Minibinder designs against a Paenibacillus cupin domain-containing protein

Target sequence: MNFKLMDLRNHLNELKEVEKNAYYEFLKVSSMSVGLYKLNKGELDKQKPHTEDEVYFIIEGEASFQNGDTITQISKGDVLFVEAHKDHRFFNITEDLTTLVFFSPAEHANK

Starting binder sequence: HNEEEEEEKIKKKMRRIAMLSGIIEFLAELEREAEEEGDEETAETAREIRSEFMRMLRIVEKELEALMEEMAQ

Predicted starting complex, target first:
């Protein structure tokens, strides 16, 4: 499986012109899925809790991030953990936000 | 605190370590593939992101060690 991160960013930008909260999954295997998630400046993040653990890597942008009761400021290079079923959202997006998102079951699929 | 709560905290940290390890392996594969294609920009990006995840892995490992030490006392 081959991909170029810059090409995926360009694809996501084109998709975002017609969708709010644009998400593009480009890898899915039994233990993990990977995608790009984009929110424009000022956009409302309406995502709902997921049944998998999540990790975000901030490729670009600036925003506030709510993770349960905790609020942090985030920017390029930050790694964010979200536990399965936990409420979370980006807000106060001051620069268009692009994130790399990993979803994983918490345990091995060998059973 | 009871034993079930402490055990769940340990399991949570272990799940994070496993997930970070998978992400790091994925990025190493991405770097290798980009190098094979001569895509130096993608390879460098994968290395940089991987290094950030390696740093996070060390943090979570230290958190697990601290939790286990606290429970042993």
């Amino acid at each position: 499986m081959n991909f170029k991160l810059m090409d995926l960013r360009n694809h996501l930008n084109e998709l975002k012109e017609v969708e709010k909260n644009a998400y593009y999954e480009f890898l899915k295997v039994s233990s993990m899925s990977v995608g790009l998630y984009k929110l424009n400046k000022g956009e409302l993040d309406k995502q709902k809790p997921h049944t998998e653990d999540e990790v975000y890597f901030i490729i670009e942008g600036e925003a506030s991030f709510q993770n349960g009761d905790t609020i942090t400021q985030i920017s390029k290079g930050d790694v964010l953990f979200v536990e399965a079923h936990k409420d979370h959202r980006f807000f106060n997006i001051t620069e268009d936000l692009t994130t790399l998102v990993f979803f994983s079951p918490a345990e091995h699929a060998n059973k | 605190h009871n034993e079930e709560e402490e055990e769940e905290k340990i399991k949570k940290k272990m799940r994070r370590i496993a997930m970070l390890s998978g992400i790091i392996e994925f990025l190493a594969e991405l770097e290798r593939e980009a190098e094979e294609e001569g895509d130096e920009e993608t390879a460098e990006t994968a290395r940089e992101i991987r290094s950030e995840f390696m740093r996070m892995l060390r943090i979570v490992e230290k958190e697990l060690e601290a939790l286990m030490e606290e429970m042993a006392q």

All structures and outcomes here are computational predictions, not laboratory measurements.

Design 1. Modelled with the target, the p.Lys12Val + p.Gly22Lys variant is seemingly a much stronger binder than the starting design. Both positions are in the binder's first helix. Val12 replaces a salt bridge to target Glu83 with simple packing against it. Gly22 only grazes target Met32, whereas Lys22 reaches target Ser104 and forms a hydrogen bond. Replacing glycine may also steady the helix, though neither substitution can be credited alone. Both are kept.

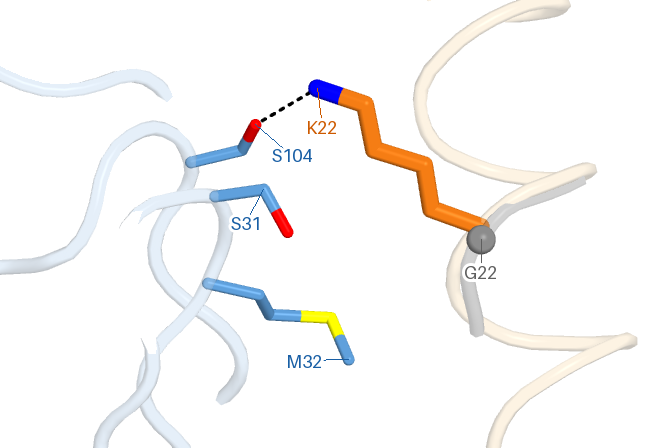
p.Gly22Lys near target Ser31, Met32 and Ser104, with the old side chain gray, the new one orange and target residues blue. Only one of the repeated predictions is pictured each time, with dashes for its possible hydrogen bonds; only those that persist from model to model count as bonds in the text.

Design 2. The predicted effect of p.Met19Gln + p.Phe53Tyr is to reduce binding sharply relative to the best design so far. Binder Met19 lies across target strand residues Asp53 to Val55 and Phe102 to Ser104, while Phe53, in the second helix, meets target Val55, Phe57, Val79 and Phe102. The variant cannot be placed reliably, so its contacts are unknown. Polar groups may be costly on this largely hydrophobic surface.

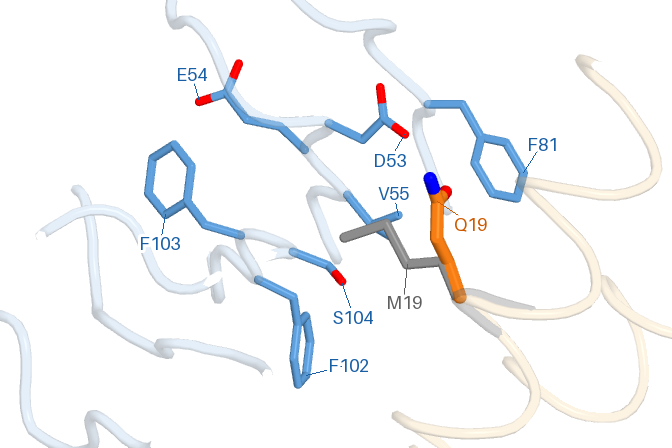
p.Met19Gln laid onto the earlier design's pose, near target Val55, Phe81, Phe102 and Ser104.

Design 3. With p.Arg16Phe, the predicted complex is likely tighter than that of the best design so far. In the first helix, Arg16 touches target Phe81 and pairs with target Glu83. Phe16 instead settles against target Val55, Val79 and Phe81, and binder Arg15 takes over the salt bridge. Binder Leu20, Met56 and Val60 lose touch with Phe81, but an aromatic ring apparently suits this nonpolar patch better than a charge. Phe16 is carried forward.

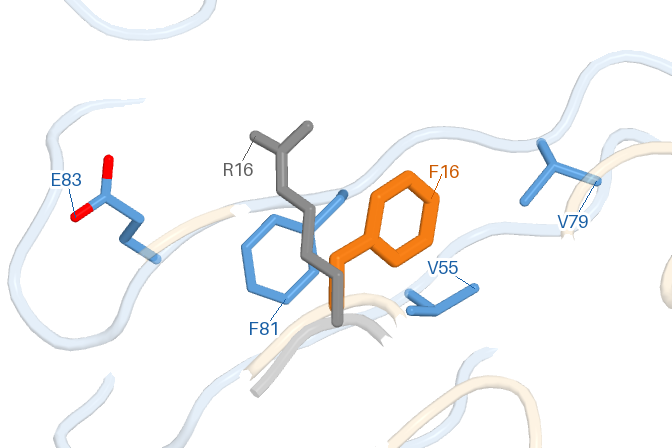
p.Arg16Phe with target Val55, Val79, Phe81 and Glu83.

Design 4. In the modelled complex, p.Met19Gln + p.Glu37Lys + p.Phe53Ser binds far less favorably than the best design so far. Gln19 hydrogen-bonds to target Ser104 but loses target Val55, Phe102 and Phe103. Ser53 retains only target Phe57 from the phenylalanine's broad footprint. Lys37, late in the first helix, gives up a marginal contact with target Asn2. The loss of hydrophobic packing at binder positions 19 and 53 is the likeliest cause.

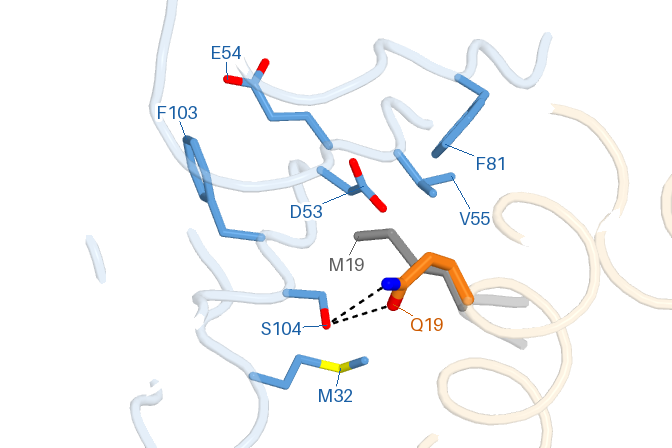
p.Met19Gln with target Asp53, Val55, Phe103 and Ser104.

Design 5. Following p.Glu52Arg, the binder is expected to hold the target about as tightly as the best design so far. This second-helix residue rests against target Phe57 either way, and arginine also reaches target Gly77. Neither side chain forms a salt bridge with the target, which may be why reversing the charge matters so little. The substitution is not kept.

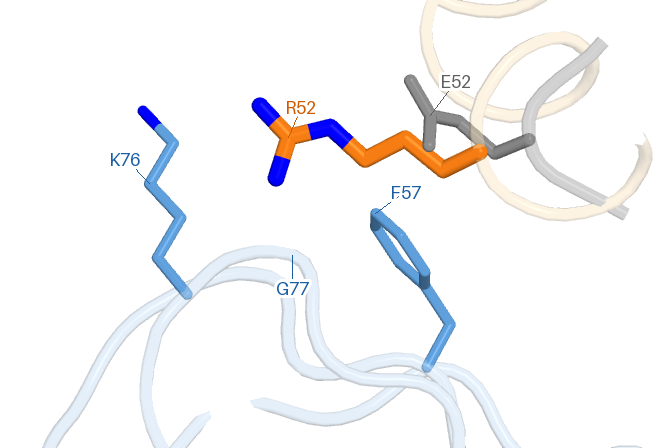
p.Glu52Arg with target Phe57, Lys76 and Gly77.

Design 6. With p.Glu8Asp + p.Glu37Ser in place, the target is predicted to be engaged about as well as by the best design so far. Shortening binder residue 8 withdraws a negative charge from beside target Glu83, and Ser37 drops the faint contact with target Asn2. Both first-helix positions appear peripheral, and neither substitution is kept.

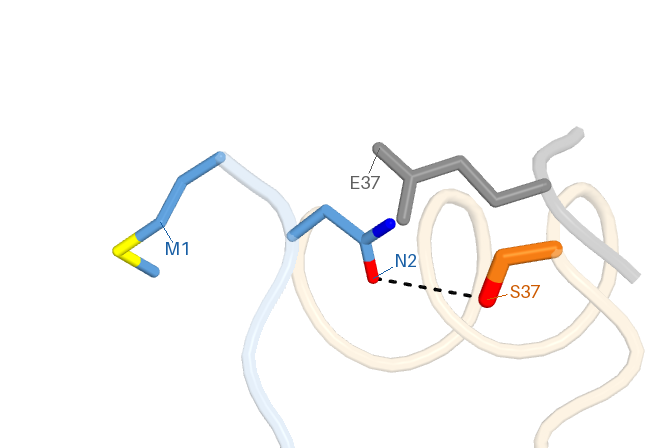
p.Glu37Ser near target Met1 and Asn2.

Design 7. The p.Met19Phe + p.Leu30Gln variant is modelled as a stronger binder than the best design so far. Phe19 preserves the methionine's contacts and adds target Met32. Further along the first helix, Leu30 touches target Met1 and Phe3. Gln30 stays against Phe3 and hydrogen-bonds to its backbone. Fuller packing, the new bond or both could account for the gain, and both substitutions are carried forward.

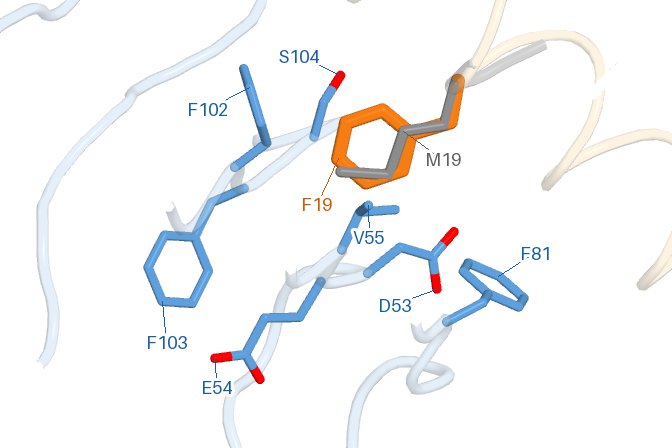
p.Met19Phe with target Asp53, Val55, Phe102 and Ser104.

Design 8. In the prediction, p.Glu41Ile + p.Ile49Met reduces binding relative to the best design so far. In the second helix, Glu41 just brushes target Met6, and Ile41 finds no lasting partner. Met49 keeps the isoleucine's contacts with target Phe3 and Phe57 and adds target Leu100. Binder Glu37 loses a hydrogen bond to target Asn2, but the contacts offer no clear explanation for the decline.

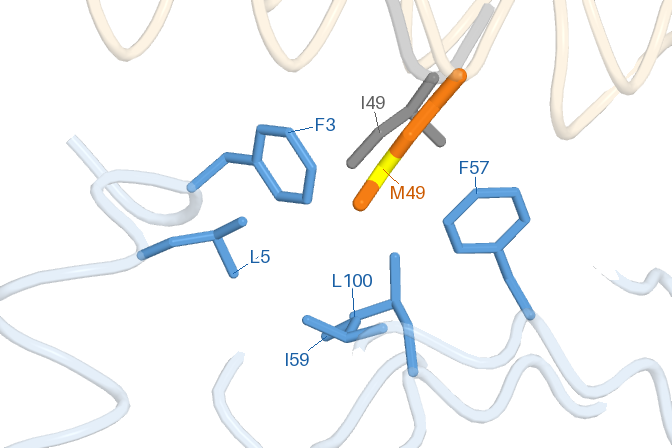
p.Ile49Met with target Phe3, Phe57 and Leu100.

Design 9. The complex computed for p.Phe26Leu + p.Glu33Pro + p.Thr42Glu is likely looser than that of the best design so far. In the first helix, binder Phe26 spans target Leu27, Met32, Val34 and Phe102, of which leucine reaches only Leu27. Pro33 loses the glutamate's hydrogen bond to the backbone of target Met1 and may distort the helix. In the second helix, residue 42 leaves target Phe3 and bonds to the backbone of target Leu5 and Met6, apparently without making up for the losses.

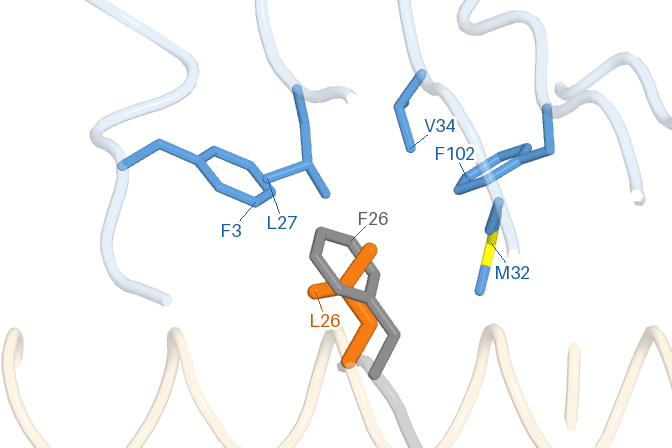
p.Phe26Leu with target Leu27, Met32, Val34 and Phe102.

Design 10. In the model, p.Leu27Ala + p.Glu33Met binds much less favorably than the best design so far. Binder Leu27, in the first helix, touches target Phe3, which alanine is too short to reach. Met33 lies against target Asn2, and the glutamate's hydrogen bond to the target Met1 backbone is gone. New salt bridges to target Lys4 and Arg9 do not rescue the design, suggesting that the original grip on the target's N-terminus matters more.

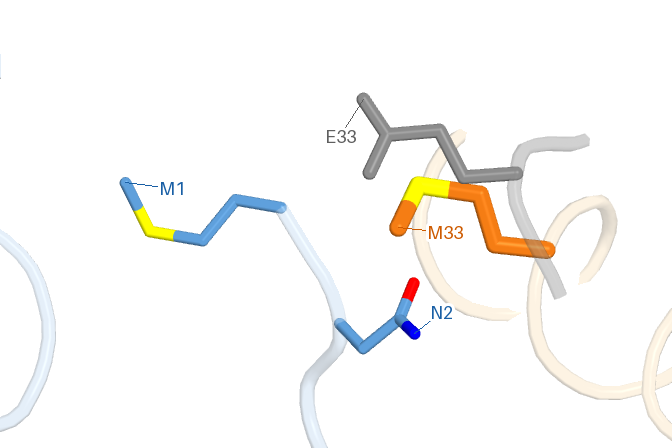
p.Glu33Met with target Met1 and Asn2.

Design 11. After p.Phe16Leu + p.Phe19Trp + p.Leu27Phe, the binder is expected to hold the target far less tightly than the best design so far. These first-helix positions normally meet target Val55 and Phe81, the strand surface around target Phe102, and target Phe3, respectively. No dependable binding arrangement emerges. All the replacements are hydrophobic, so shape may be the problem, with Trp19 or Phe27 perhaps too bulky.

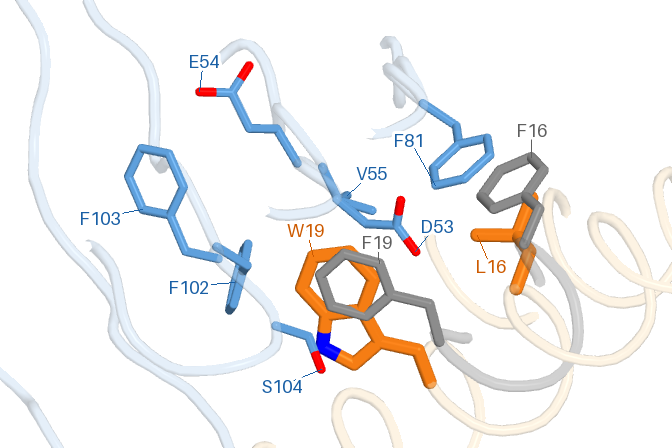
p.Phe19Trp and p.Phe16Leu with target Val55, Phe81, Phe102 and Ser104.

Design 12. With p.Phe19Asn + p.Phe26Val + p.Thr42Leu, predicted engagement of the target is much poorer than for the best design so far. The binder shifts position. Asn19 retains only target Met32, Val26 leaves its hydrophobic patch for target Met1, and residue 42 moves from target Phe3 to Leu5. Removing both rings probably deprives the first helix of its anchorage on the target's strands.

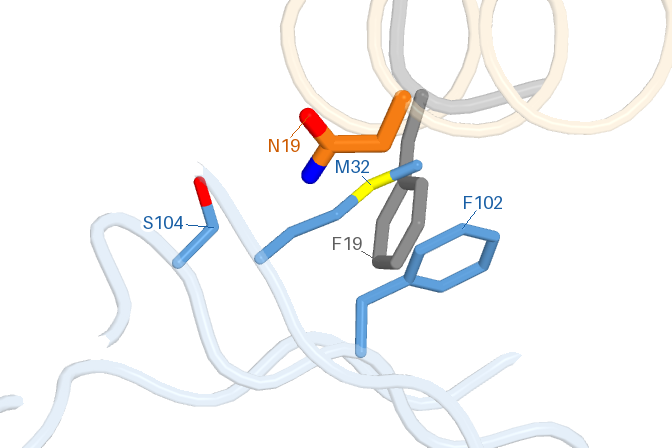
p.Phe19Asn, with the old binder laid onto the new pose, near target Met32, Phe102 and Ser104.

Design 13. The p.Glu6Ile + p.Thr45Glu + p.Glu52Asn variant appears in the model to be a stronger binder than the best design so far. Residue 6, early in the first helix, has no persistent target contact before or after. In the second helix, residues 45 and 52 keep their respective partners, target Leu5 and Phe57. Binder Phe26 gains target Phe3, while binder Val12 loses target Phe81. These small differences do not explain the gain. All three substitutions are kept.

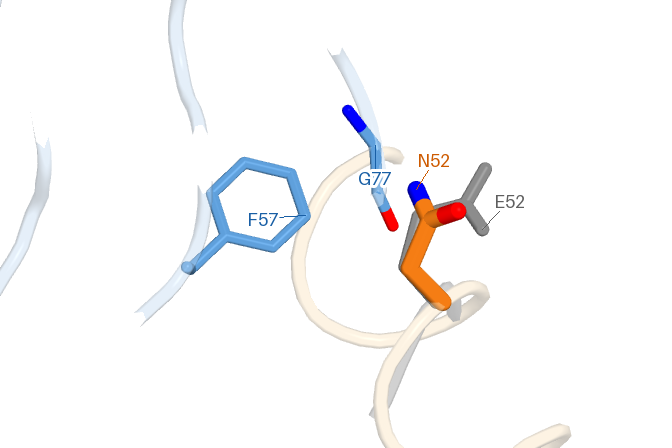
p.Glu52Asn with target Phe57 and Gly77.

Design 14. The computed effect of p.Thr42Leu + p.Ile49Phe is to weaken binding relative to the best design so far. Leu42 adds target Lys4 to the threonine's contact with target Phe3, and binder Asp39 loses its salt bridge to that lysine. Phe49 keeps target Phe57 but exchanges Phe3 for target Leu5 and Ile59. As in design 8, a longer side chain at 49 reaches further without evident benefit, although neither design tests it alone.

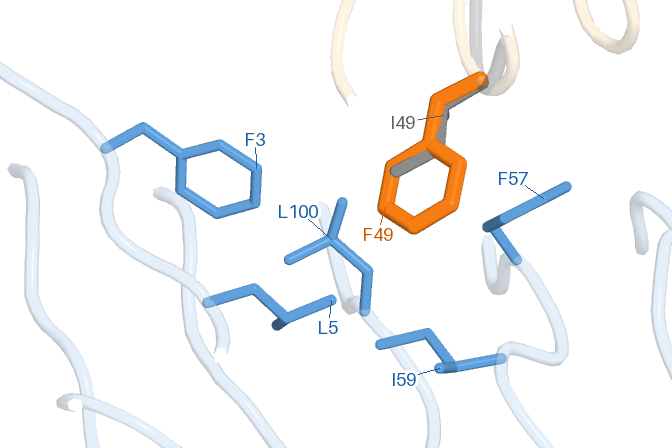
p.Ile49Phe with target Phe3, Leu5, Phe57 and Ile59.

Design 15. With p.Phe19Val + p.Thr42Leu, the modelled complex is likely looser than that of the best design so far. Val19 retains only target Val55 and Ser104 from the ring's wide footprint, and Leu42 touches target Asn2 as well as Phe3. Binder Arg15 loses its salt bridge to target Glu83, and binder Leu27 loses Phe3. Either substitution could be responsible on this evidence.

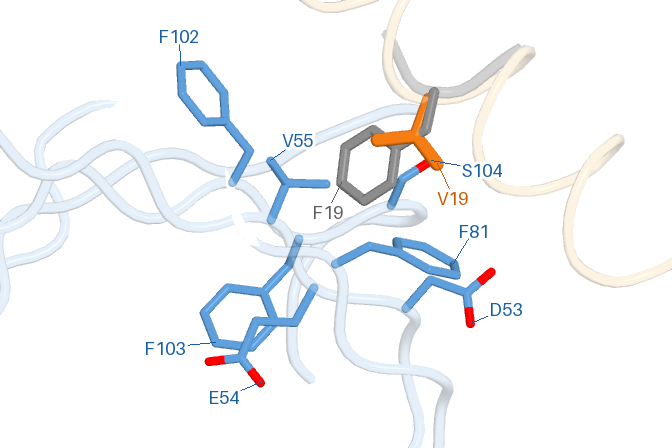
p.Phe19Val with target Asp53, Val55, Phe102 and Ser104.

Design 16. In the prediction, p.Phe19Val + p.Glu69Arg binds about as favorably as the best design so far. Val19 again touches only target Val55 and Ser104, while residue 69, near the end of the second helix, has no stable target contact in either form. A small hydrophobic residue thus seems tolerable at 19, which points toward Leu42 as the liability in design 15, unless Arg69 compensates indirectly. Neither substitution is kept.

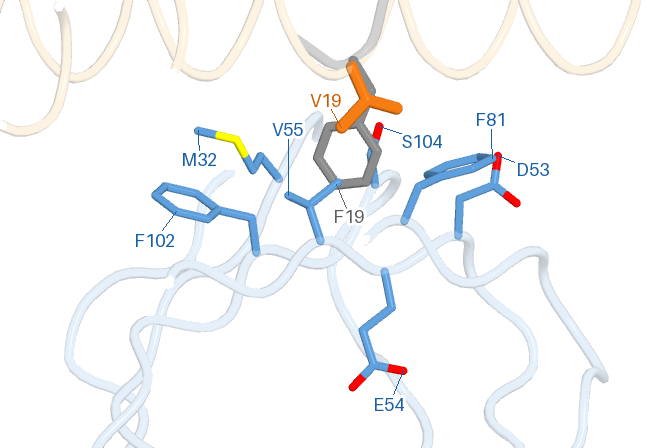
p.Phe19Val with target Met32, Val55, Phe102 and Ser104.

Design 17. Following p.Ile23Gln, the binder is predicted to hold the target much less tightly than the best design so far. Ile23, midway along the first helix, sits against target Val55 and Phe102. Glutamine keeps only Phe102, and binder Phe26 loses target Val34. As the sole substitution, it accounts for the decline, probably by placing an amide among nonpolar side chains without a hydrogen-bond partner on the target.

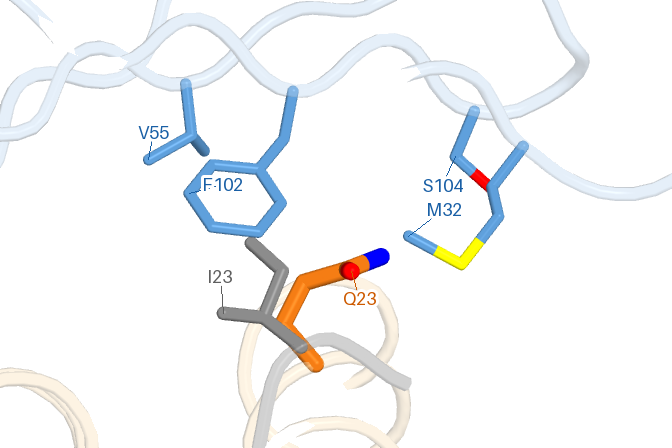
p.Ile23Gln with target Met32, Val55, Phe102 and Ser104.

The best design overall is design 13, which has a confidently modelled interface and is predicted to bind far better than the starting design. It carries p.Glu6Ile + p.Lys12Val + p.Arg16Phe + p.Phe19Met's reverse, p.Met19Phe, along with p.Gly22Lys + p.Leu30Gln + p.Thr45Glu + p.Glu52Asn.

Final binder sequence: HNEEEIEEKIKVKMRFIAFLSKIIEFLAEQEREAEEEGDEETAEEAREIRSNFMRMLRIVEKELEALMEEMAQ

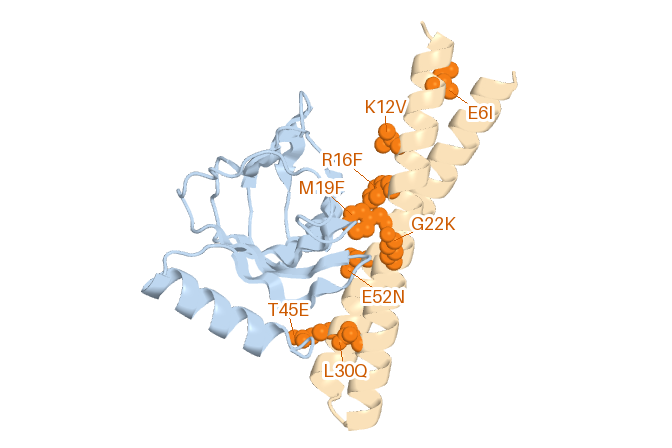
The whole final complex, with the target pale blue, the binder pale orange and side chains that differ from the start as orange spheres.

The predictions favor hydrophobic coverage of the target's strands around Val55, Phe57, Val79, Phe81 and Phe102. Binder positions 16, 19, 23, 26 and 53 supply most of it. The clearest evidence is for phenylalanine over arginine at 16 and isoleucine over glutamine at 23. Position 19 accepts phenylalanine, methionine or valine, whereas designs with glutamine, asparagine or tryptophan there fare badly. Phenylalanine also seems worth keeping at 26 and 53, though these preferences come from combined substitutions.

Around target Phe3, the favored binder residues are Leu27, Gln30, Thr42 and Ile49. Polar groups fit at the margins, where binder Arg15 pairs with target Asp53 and Glu83, binder Lys22 with target Ser104, and binder Asp39 with target Lys4. Binder positions 8, 37, 52 and 69 appear permissive. The predictions argue against polar residues in the hydrophobic center, added bulk at 42 or 49, and trading away packing for extra hydrogen bonds or salt bridges.